Nanobody design against a pyridoxamine 5'-phosphate oxidase family protein

The target was a pyridoxamine 5'-phosphate oxidase family protein from Actinomycetes.

Target sequence: MRHLATLTTLNTNGSPHVVPVGFTFDQPTLTARVITSGGSVKARNAAREGARAALCQVDGARWLTLSGQIRVLTDTEAVADAENRYARRYRIPKVNPQRVVLIMDVVKMMGRSA

Starting nanobody, numbered sequentially along the chain: QVQLQESGGGLVQAGGSLRLSCAAAGRTFSISKMGWFRQAPGKEREFVGTMELDNGKTYYADSVKGRFIISRDNAKNTVYLQMNSLKPEDTAVYYCAALQRYDSDGFLTLYWGQGTQVTVSS

Structure prediction before any mutation:
């Protein structure tokens, strides 16, 4: 079973909002994806212009932090692509008509591979 | 630390060609990938293409496949982006990126260049 990550987004007042998420990472394009409900706090935080975020996954001594700018896509094709990527890594997600995808354009990576 | 220096940008007419260079300097050992991204004013960053340095395998965005070619010069730690059949839509600041793995700590680090402007006139 793939480990979840924490997603940190910033609230309007600059305080952190931190929740567990599944995510997928496309290393060639440096793009991370999180599927979530459109009304969630993480989605509202990601929808603000210039929003920044970080994903951190820990697996024993191995870890990876991805950080960068985050945005929300709502179109059917983008959501379906993210759902398919999620299903390949985790499981087929439950039907959610309010689903959106959070896209992180990764600008910093830190991690330990072994 | 790794420093990335892009060069080769400029003004070119549609249908023309440009070759961008990205020279890596400093502690360049264990750079595993180098690639290109671009950003036009008011638009999101766009992936252009990347190369895995140990086997030469390349990946391209659909918008540039068949027109852009990544190559390298290992003697100079330099990666190139040959841009052919340029279109006005290719106008952007082009950034080089490199992924390095520090074996002593196992840390991964991503580096970016400063960017070079490419302008394609119609």
């Amino acid at each position: 079973m793939r480990h979840l990550a924490t997603l940190t987004t910033l609230n309007t007042n600059g305080s952190p909002h931190v929740v567990p998420v599944g995510f997928t990472f496309d290393q060639p394009t440096l793009t991370a994806r999180v599927i979530t409900s459109g009304g969630s706090v993480k989605a509202r935080n990601a929808a603000r212009e210039g929003a920044r975020a970080a994903l951190c996954q820990v697996d024993g001594a191995r870890w990876l932090t991805l950080s960068g700018q985050i945005r929300v896509l709502t179109d059917t094709e983008a959501v379906a692509d993210a759902e398919n990527r999620y299903a390949r890594r985790y499981r087929i997600p439950k039907v959610n008509p309010q689903r959106v995808v959070l896209i992180m354009d990764v600008v910093k990576m830190m991690g330990r591979s072994a | 630390q790794v420093q990335l220096q892009e060069s080769g940008g400029g003004l070119v007419q549609a249908g023309g060609s440009l070759r961008l260079s990205c020279a890596a300097a400093g502690r360049t050992f264990s750079i595993s990938k180098m690639g290109w991204f671009r950003q036009a004013p008011g638009k999101e960053r766009e992936f252009v293409g990347t190369m895995e340095l140990d086997n030469g395998k390349t990946y391209y965005a659909d918008s540039v496949k068949g027109r852009f070619i990544i190559s390298r010069d290992n003697a100079k730690n330099t990666v190139y982006l040959q841009m052919n059949s340029l279109k006005p839509e290719d106008t952007a600041v082009y950034y080089c990126a490199a992924l390095q793995r520090y074996d002593s700590d196992g840390f991964l680090t991503l580096y970016w260049g400063q960017g070079t402007q490419v302008t394609v006139s119609s």

All structures and binding outcomes here were computed by a model, and none was measured experimentally.

In round 1, adding L108I to the binder's CDR3 was predicted to tighten binding. Both residues made a backbone hydrogen bond with target G111, but isoleucine also rested against that glycine. Its branch near the main chain may suit a strand position left open by the absence of a side chain. Although binder K33 eased away from target Q27, this variant became the current lead.

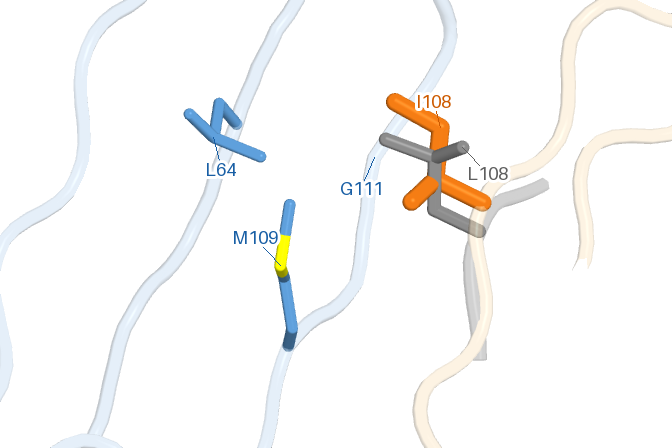
L108I beside target L64, M109 and G111, with the old side chain gray, the new one orange and target residues blue. In every panel, a dashed line is a polar contact in that particular model; the text follows the consensus of the predictions, so the two can differ.

In round 2, the F107L variant showed essentially unchanged predicted binding. The phenylalanine in CDR3 had lain against target R112, whereas the smaller leucine only grazed G111 and R112. The ring's contact apparently contributed little, and the current lead stayed in place.

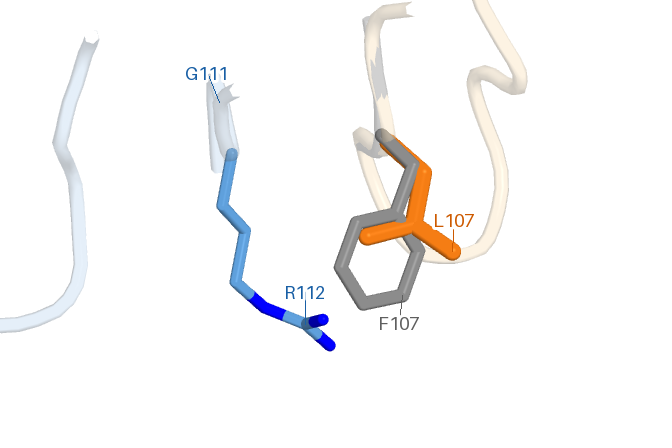
F107L beside target G111 and R112.

In round 3, with K33L/G106H/F107L, the binder was expected to bind far better. In CDR1, lysine had only brushed target Q27, while leucine settled against Q27 and P28, a plausible fit for a nonpolar side chain beside a proline ring. Binder H106 kept the glycine's backbone pairing with target S113 and reached A114, while L107 again made little contact. Binder T50 also gained a hydrogen bond to the target's P28 backbone, and R101 one to Q27, as some framework contacts fell away. F107L had been neutral alone, so the other edits probably mattered more, though neither was isolated. All three were carried forward.

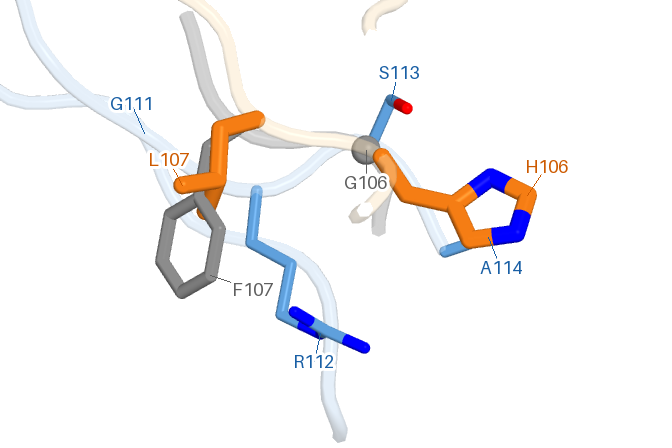
G106H and F107L beside target G111, R112, S113 and A114.

In round 4, for the R101H/L107D variant, predicted binding strength shrank sharply. The aspartate formed a salt bridge with target R112, but the shorter histidine lost arginine's hydrogen bond to Q27. Binder L110 also lost its backbone pairing with target M109, and I108 slipped off L64 and M109. The new charge pair evidently could not compensate, and the edits were dropped.

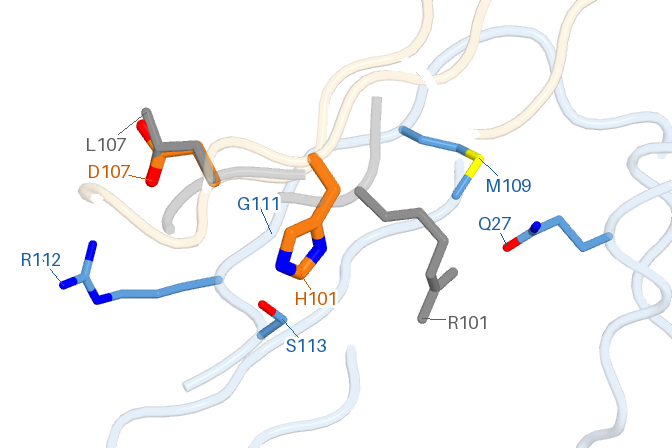
L107D and R101H with target Q27, M109, R112 and nearby residues.

In round 5, adding T50V/I108E was predicted to weaken binding greatly, and the model could not place the binder reliably. Valine removed the CDR2 hydroxyl that had presumably bonded to the target's P28 backbone. Glutamate put a charge where isoleucine had touched target L64, M109, G111 and S113. Either could have been costly, and neither was kept.

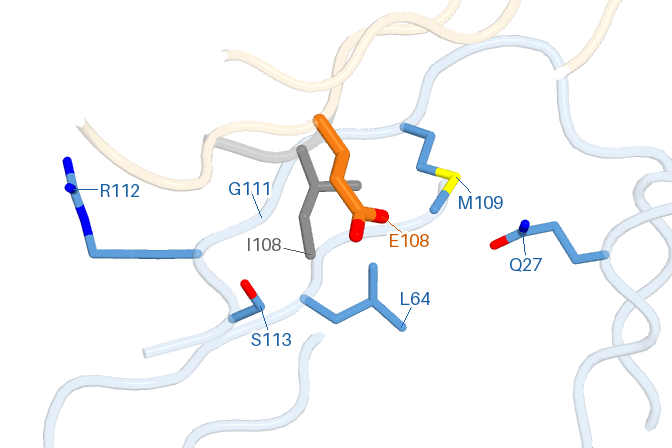
I108E with target L64, M109, G111, S113 and nearby residues.

In round 6, the T50L/I108M variant showed greatly reduced predicted binding, again without a trustworthy complex, and was discarded. Methionine kept position 108 nonpolar, so a new charge was not needed for such a loss. Both this round and the last removed the binder's T50 hydroxyl, which made it a suspect, although both also gave up I108.

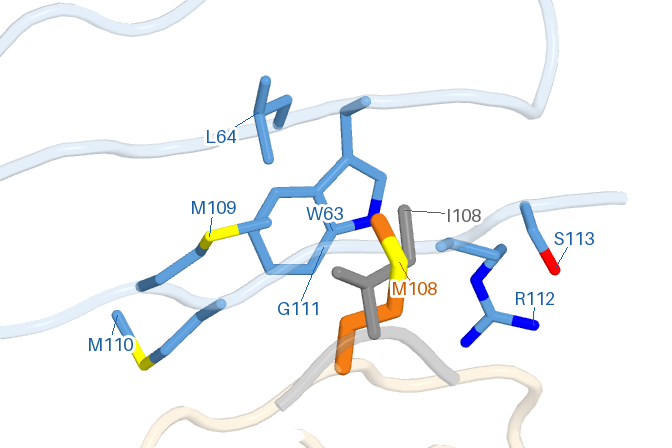
I108M with target L64, M109, G111 and nearby residues.

In round 7, with R101K/I108P, the binder was expected to bind worse. Lysine preserved the charge but not the hydrogen bond to target Q27. Proline, which has no backbone NH to donate, still touched target M109 but lost the pairing with G111. Binder H106 also lost its pairing with target S113, suggesting that the disturbance spread along CDR3. The current lead was retained.

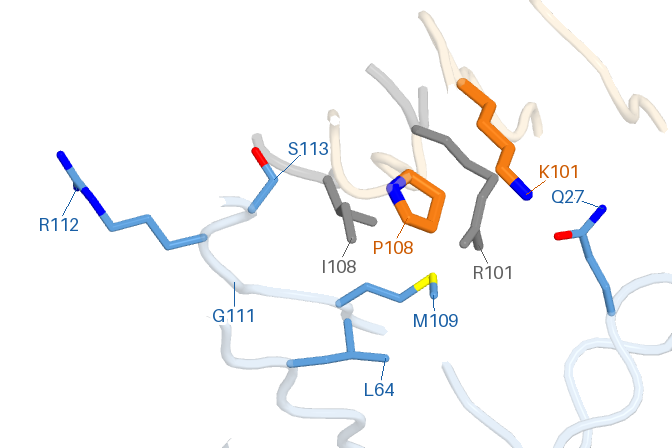
I108P and R101K with target Q27, M109, G111, S113 and nearby residues.

In round 8, for the E52Y/Y102D variant, predicted binding strength grew. Glutamate in CDR2 had scarcely reached target P28, whereas tyrosine lay against it and hydrogen-bonded to Q27. An aromatic ring bearing a hydroxyl is well matched to a proline next to a glutamine. Binder position 102 had no lasting target contact before or after, so E52Y was the likelier contributor, though it was not tested alone. Both edits entered the current lead.

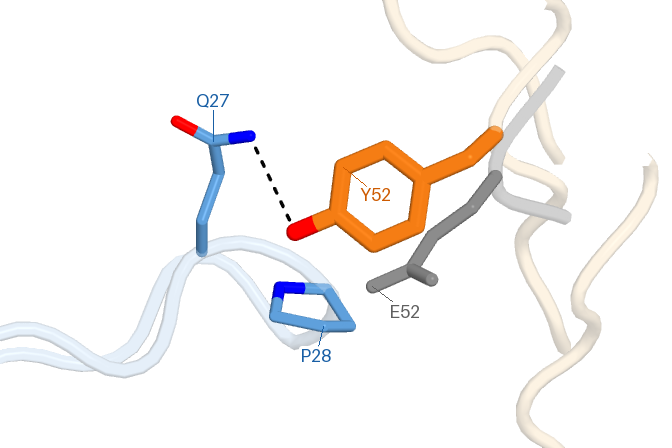
E52Y beside target Q27 and P28.

In round 9, adding L33Y/I108H was predicted to weaken binding. Binder Y33 left target Q27 to touch P28 and L30 and bond to the P28 backbone, while H108 kept the G111 pairing and added a hydrogen bond to S113. However, binder T50 lost its bond to P28, and L99 and R101 lost their hold on Q27. The bulky tyrosine may have displaced its neighbors around the target's helix. The edits were not kept.

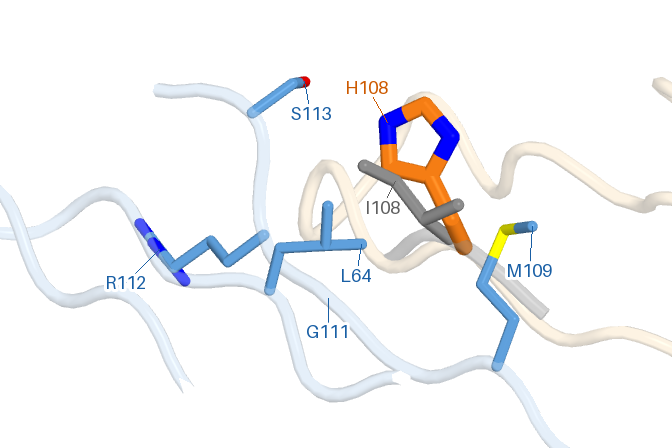
I108H with target G111, S113 and nearby residues.

In round 10, the L33I/L99G/L110M variant showed much poorer predicted binding, with no dependable placement on the target. Glycine removed a CDR3 side chain that had spanned target Q27 and M109. Methionine replaced a leucine seated against target L30, V107 and M109, and isoleucine reshaped another Q27 contact. The individual costs could not be separated, and the variant was set aside.

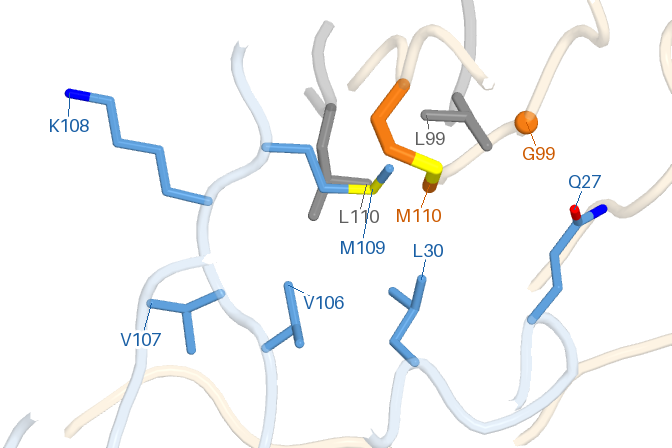
L110M and L99G with target Q27, L30, V107, M109 and nearby residues.

In round 11, with T50P/L110F, the binder was expected to bind far worse, and no reliable complex emerged. Proline removed the side-chain donor for the target's P28 backbone and may have strained the binder's own strand. Phenylalanine may have been too large for the leucine's place among target L30, V107 and M109. The current lead was unchanged.

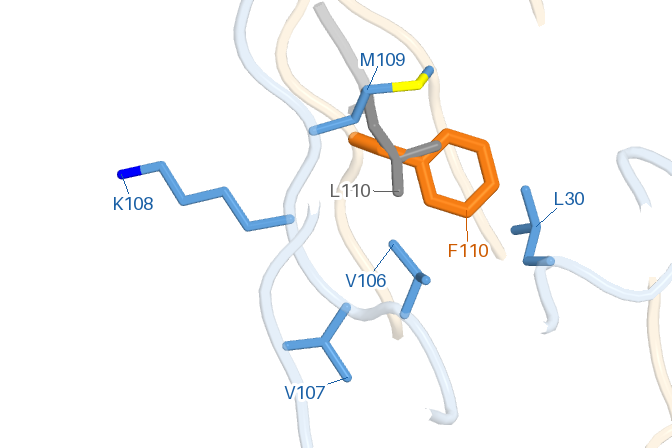
L110F with target L30, V107, M109 and nearby residues.

In round 12, for the Y52T/I108F/L110I variant, predicted binding strength fell steeply. Threonine lost tyrosine's contacts with target Q27 and P28. Binder F108 spread across target L64, M109, M110, G111 and S113 but lost the G111 backbone bond, while I110 lost both the V107 contact and the M109 backbone bond. Broader side-chain contact seemed a poor trade for those losses, and the edits were dropped.

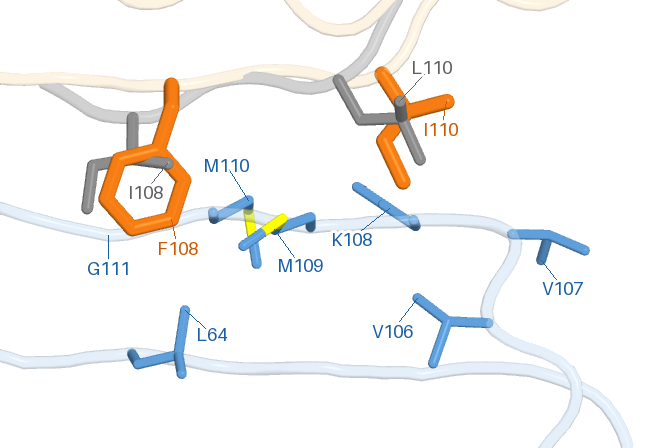
I108F and L110I with target L64, V107, M109, G111 and nearby residues.

In round 13, adding Y52G/Y59H/L107E was predicted to make binding much weaker. Glycine gave up the contacts with target Q27 and P28, though binder H59 still touched P28 as tyrosine had. Binder E107 left target R112 without forming a salt bridge, and H106 lost a hydrogen bond to S113. As in round 12, removing Y52 accompanied a large loss, consistent with its importance. None of these edits was kept.

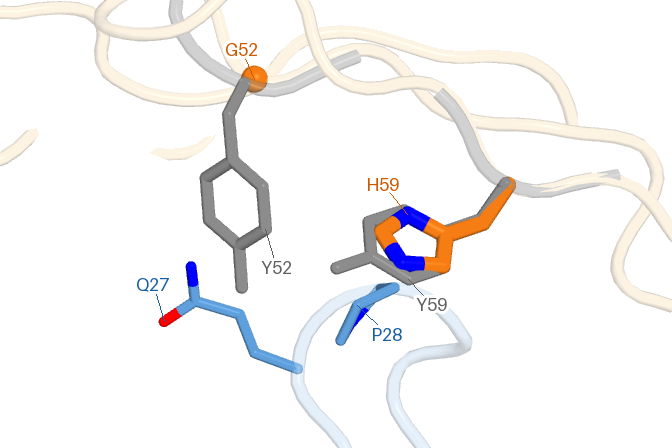
Y52G and Y59H beside target Q27 and P28.

In round 14, the L99I/D105T variant showed improved predicted binding. Isoleucine touched target Q27 and M109 as leucine had, and threonine kept aspartate's main-chain hydrogen bond to R112. Binder T50 regained close contact with target P28, and H106 replaced L107 against R112. These small shifts did not clearly explain the gain or assign it to either edit. The variant became the current lead.

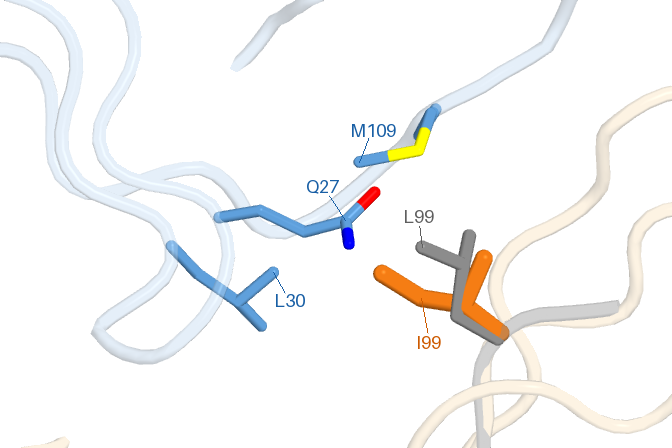
L99I beside target Q27, L30 and M109.

In round 15, with L107N, the binder was expected to bind about equally well. Asparagine, like leucine, only skimmed target G111 and R112, and binder H106 lost its R112 contact at no evident cost. Together with round 2, this suggested that position 107 was peripheral and tolerant of different uncharged side chains. The current lead kept leucine.

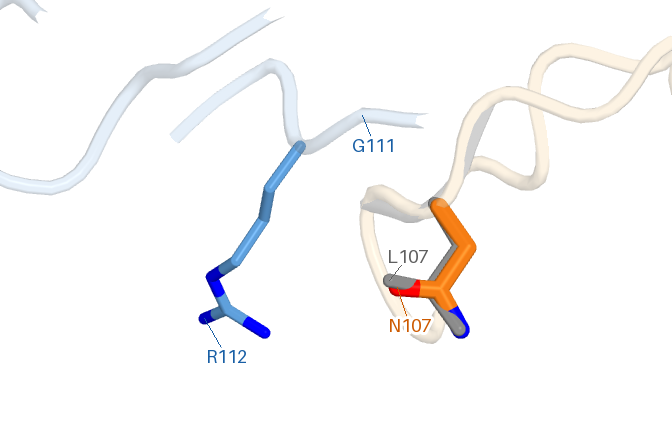
L107N beside target G111 and R112.

In round 16, for the L33Q/L110V variant, predicted binding strength declined. Glutamine hydrogen-bonded to both the side chain and backbone of target Q27, but binder T50 and Y52 lost their hydrogen bonds and Y59 left P28. Valine preserved the backbone pairing with target M109 yet no longer reached L30 or V107, probably because it was too short. The edits were rejected.

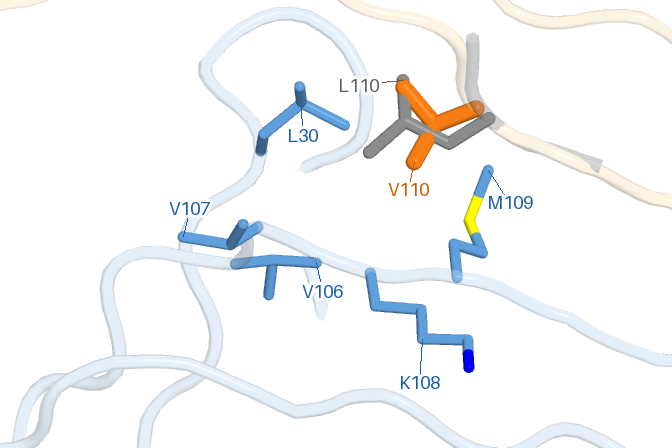
L110V with target L30, V107, M109 and nearby residues.

In round 17, adding T50W/I108E was predicted to weaken binding. Tryptophan kept a hydrogen bond to the target's P28 backbone and reached L30, but binder Y52 lost Q27 and P28, and L33 lost Q27, perhaps through crowding. Glutamate retained the G111 pairing and M109 contact with a smaller footprint than isoleucine. Unlike valine, leucine or proline at position 50, tryptophan can donate a side-chain hydrogen bond, which may be why a defined complex survived. The current lead remained.

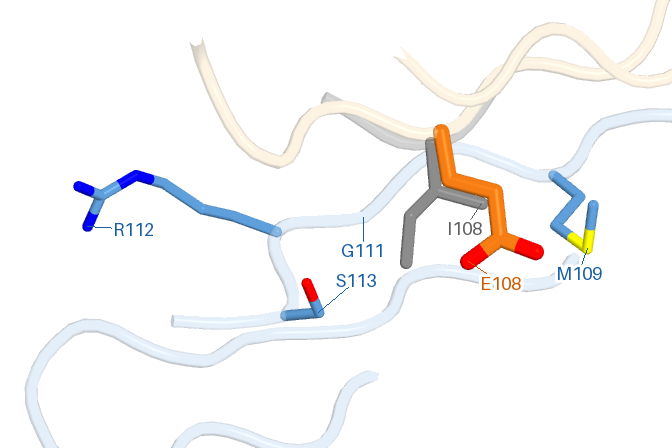
I108E beside target M109, G111, R112 and S113.

In round 18, the D54E/I108T/L110I variant showed reduced predicted binding and was not kept. Binder position 54 had no sustained target contact either way. Threonine preserved the G111 backbone bond but lost isoleucine's close fit against target M109, G111 and S113. Binder I110 again lost target V107 and the M109 pairing, suggesting that leucine's shape mattered as well as its hydrophobicity.

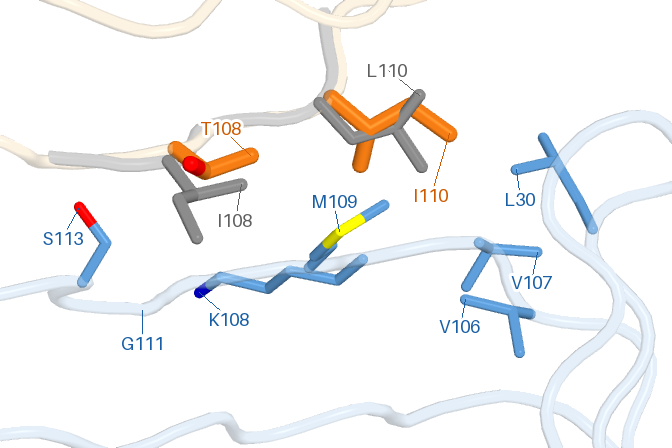
L110I and I108T with target V107, M109, G111, S113 and nearby residues.

In round 19, with I108T/L110Y, the binder was expected to bind far worse, and it adopted a different pose. Binder T108 now hydrogen-bonded to target R85, while Y110 bonded to D26 and touched P28, both having left the target's strand. Threonine had been compatible with the original pose in round 18, so tyrosine's bulk was the likelier cause. The edits were discarded.

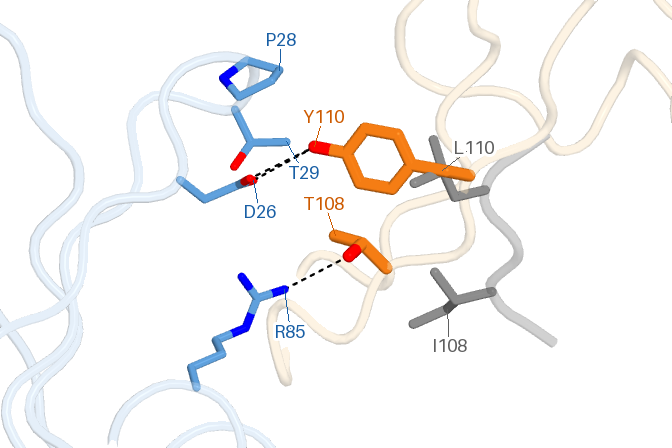
L110Y and I108T with target D26, P28, T29 and R85, the old binder overlaid on the new pose.

The best design was the lead from round 14, carrying K33L/E52Y/L99I/Y102D/D105T/G106H/F107L/L108I. It had a confidently modelled interface and was predicted to bind far better than the starting nanobody.

Final sequence: QVQLQESGGGLVQAGGSLRLSCAAAGRTFSISLMGWFRQAPGKEREFVGTMYLDNGKTYYADSVKGRFIISRDNAKNTVYLQMNSLKPEDTAVYYCAAIQRDDSTHLITLYWGQGTQVTVSS

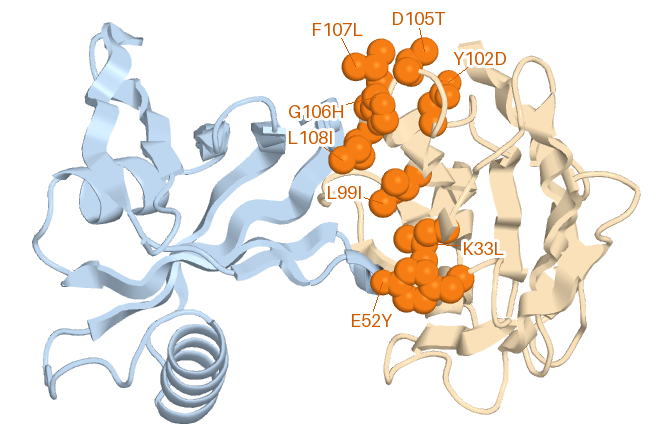
The whole final complex, with the target pale blue, the binder pale orange and side chains differing from the start as orange spheres.

The predictions favored a binder that held two neighboring parts of the target. Along the target's V107 to A114 stretch, CDR3 supplied backbone bonds from L110 to M109, I108 to G111, T105 to R112 and H106 to S113. Isoleucine was preferred at binder position 108, and leucine at 110, where it joined framework W112 against target L30 and V107. Binder position 107 accepted phenylalanine, leucine or asparagine.

Around the target's helix at Q27 to T29, the predictions favored aliphatic side chains at binder positions 33 and 99, a small hydrogen bond donor at 50, and tyrosine at 52 and arginine at 101 to bond with Q27. Binder Y59 covered target P28, while F37 and F47 lay against T29.

The changes to avoid were inferred mostly from combined edits: proline or polar residues at binder position 108, smaller, larger or differently branched residues at 110, acidic residues at 107, and loss of T50, Y52 or R101. New hydrogen bonds, or even a salt bridge, did not improve predicted binding in variants that also gave up the strand pairing or the cluster around target Q27 and P28.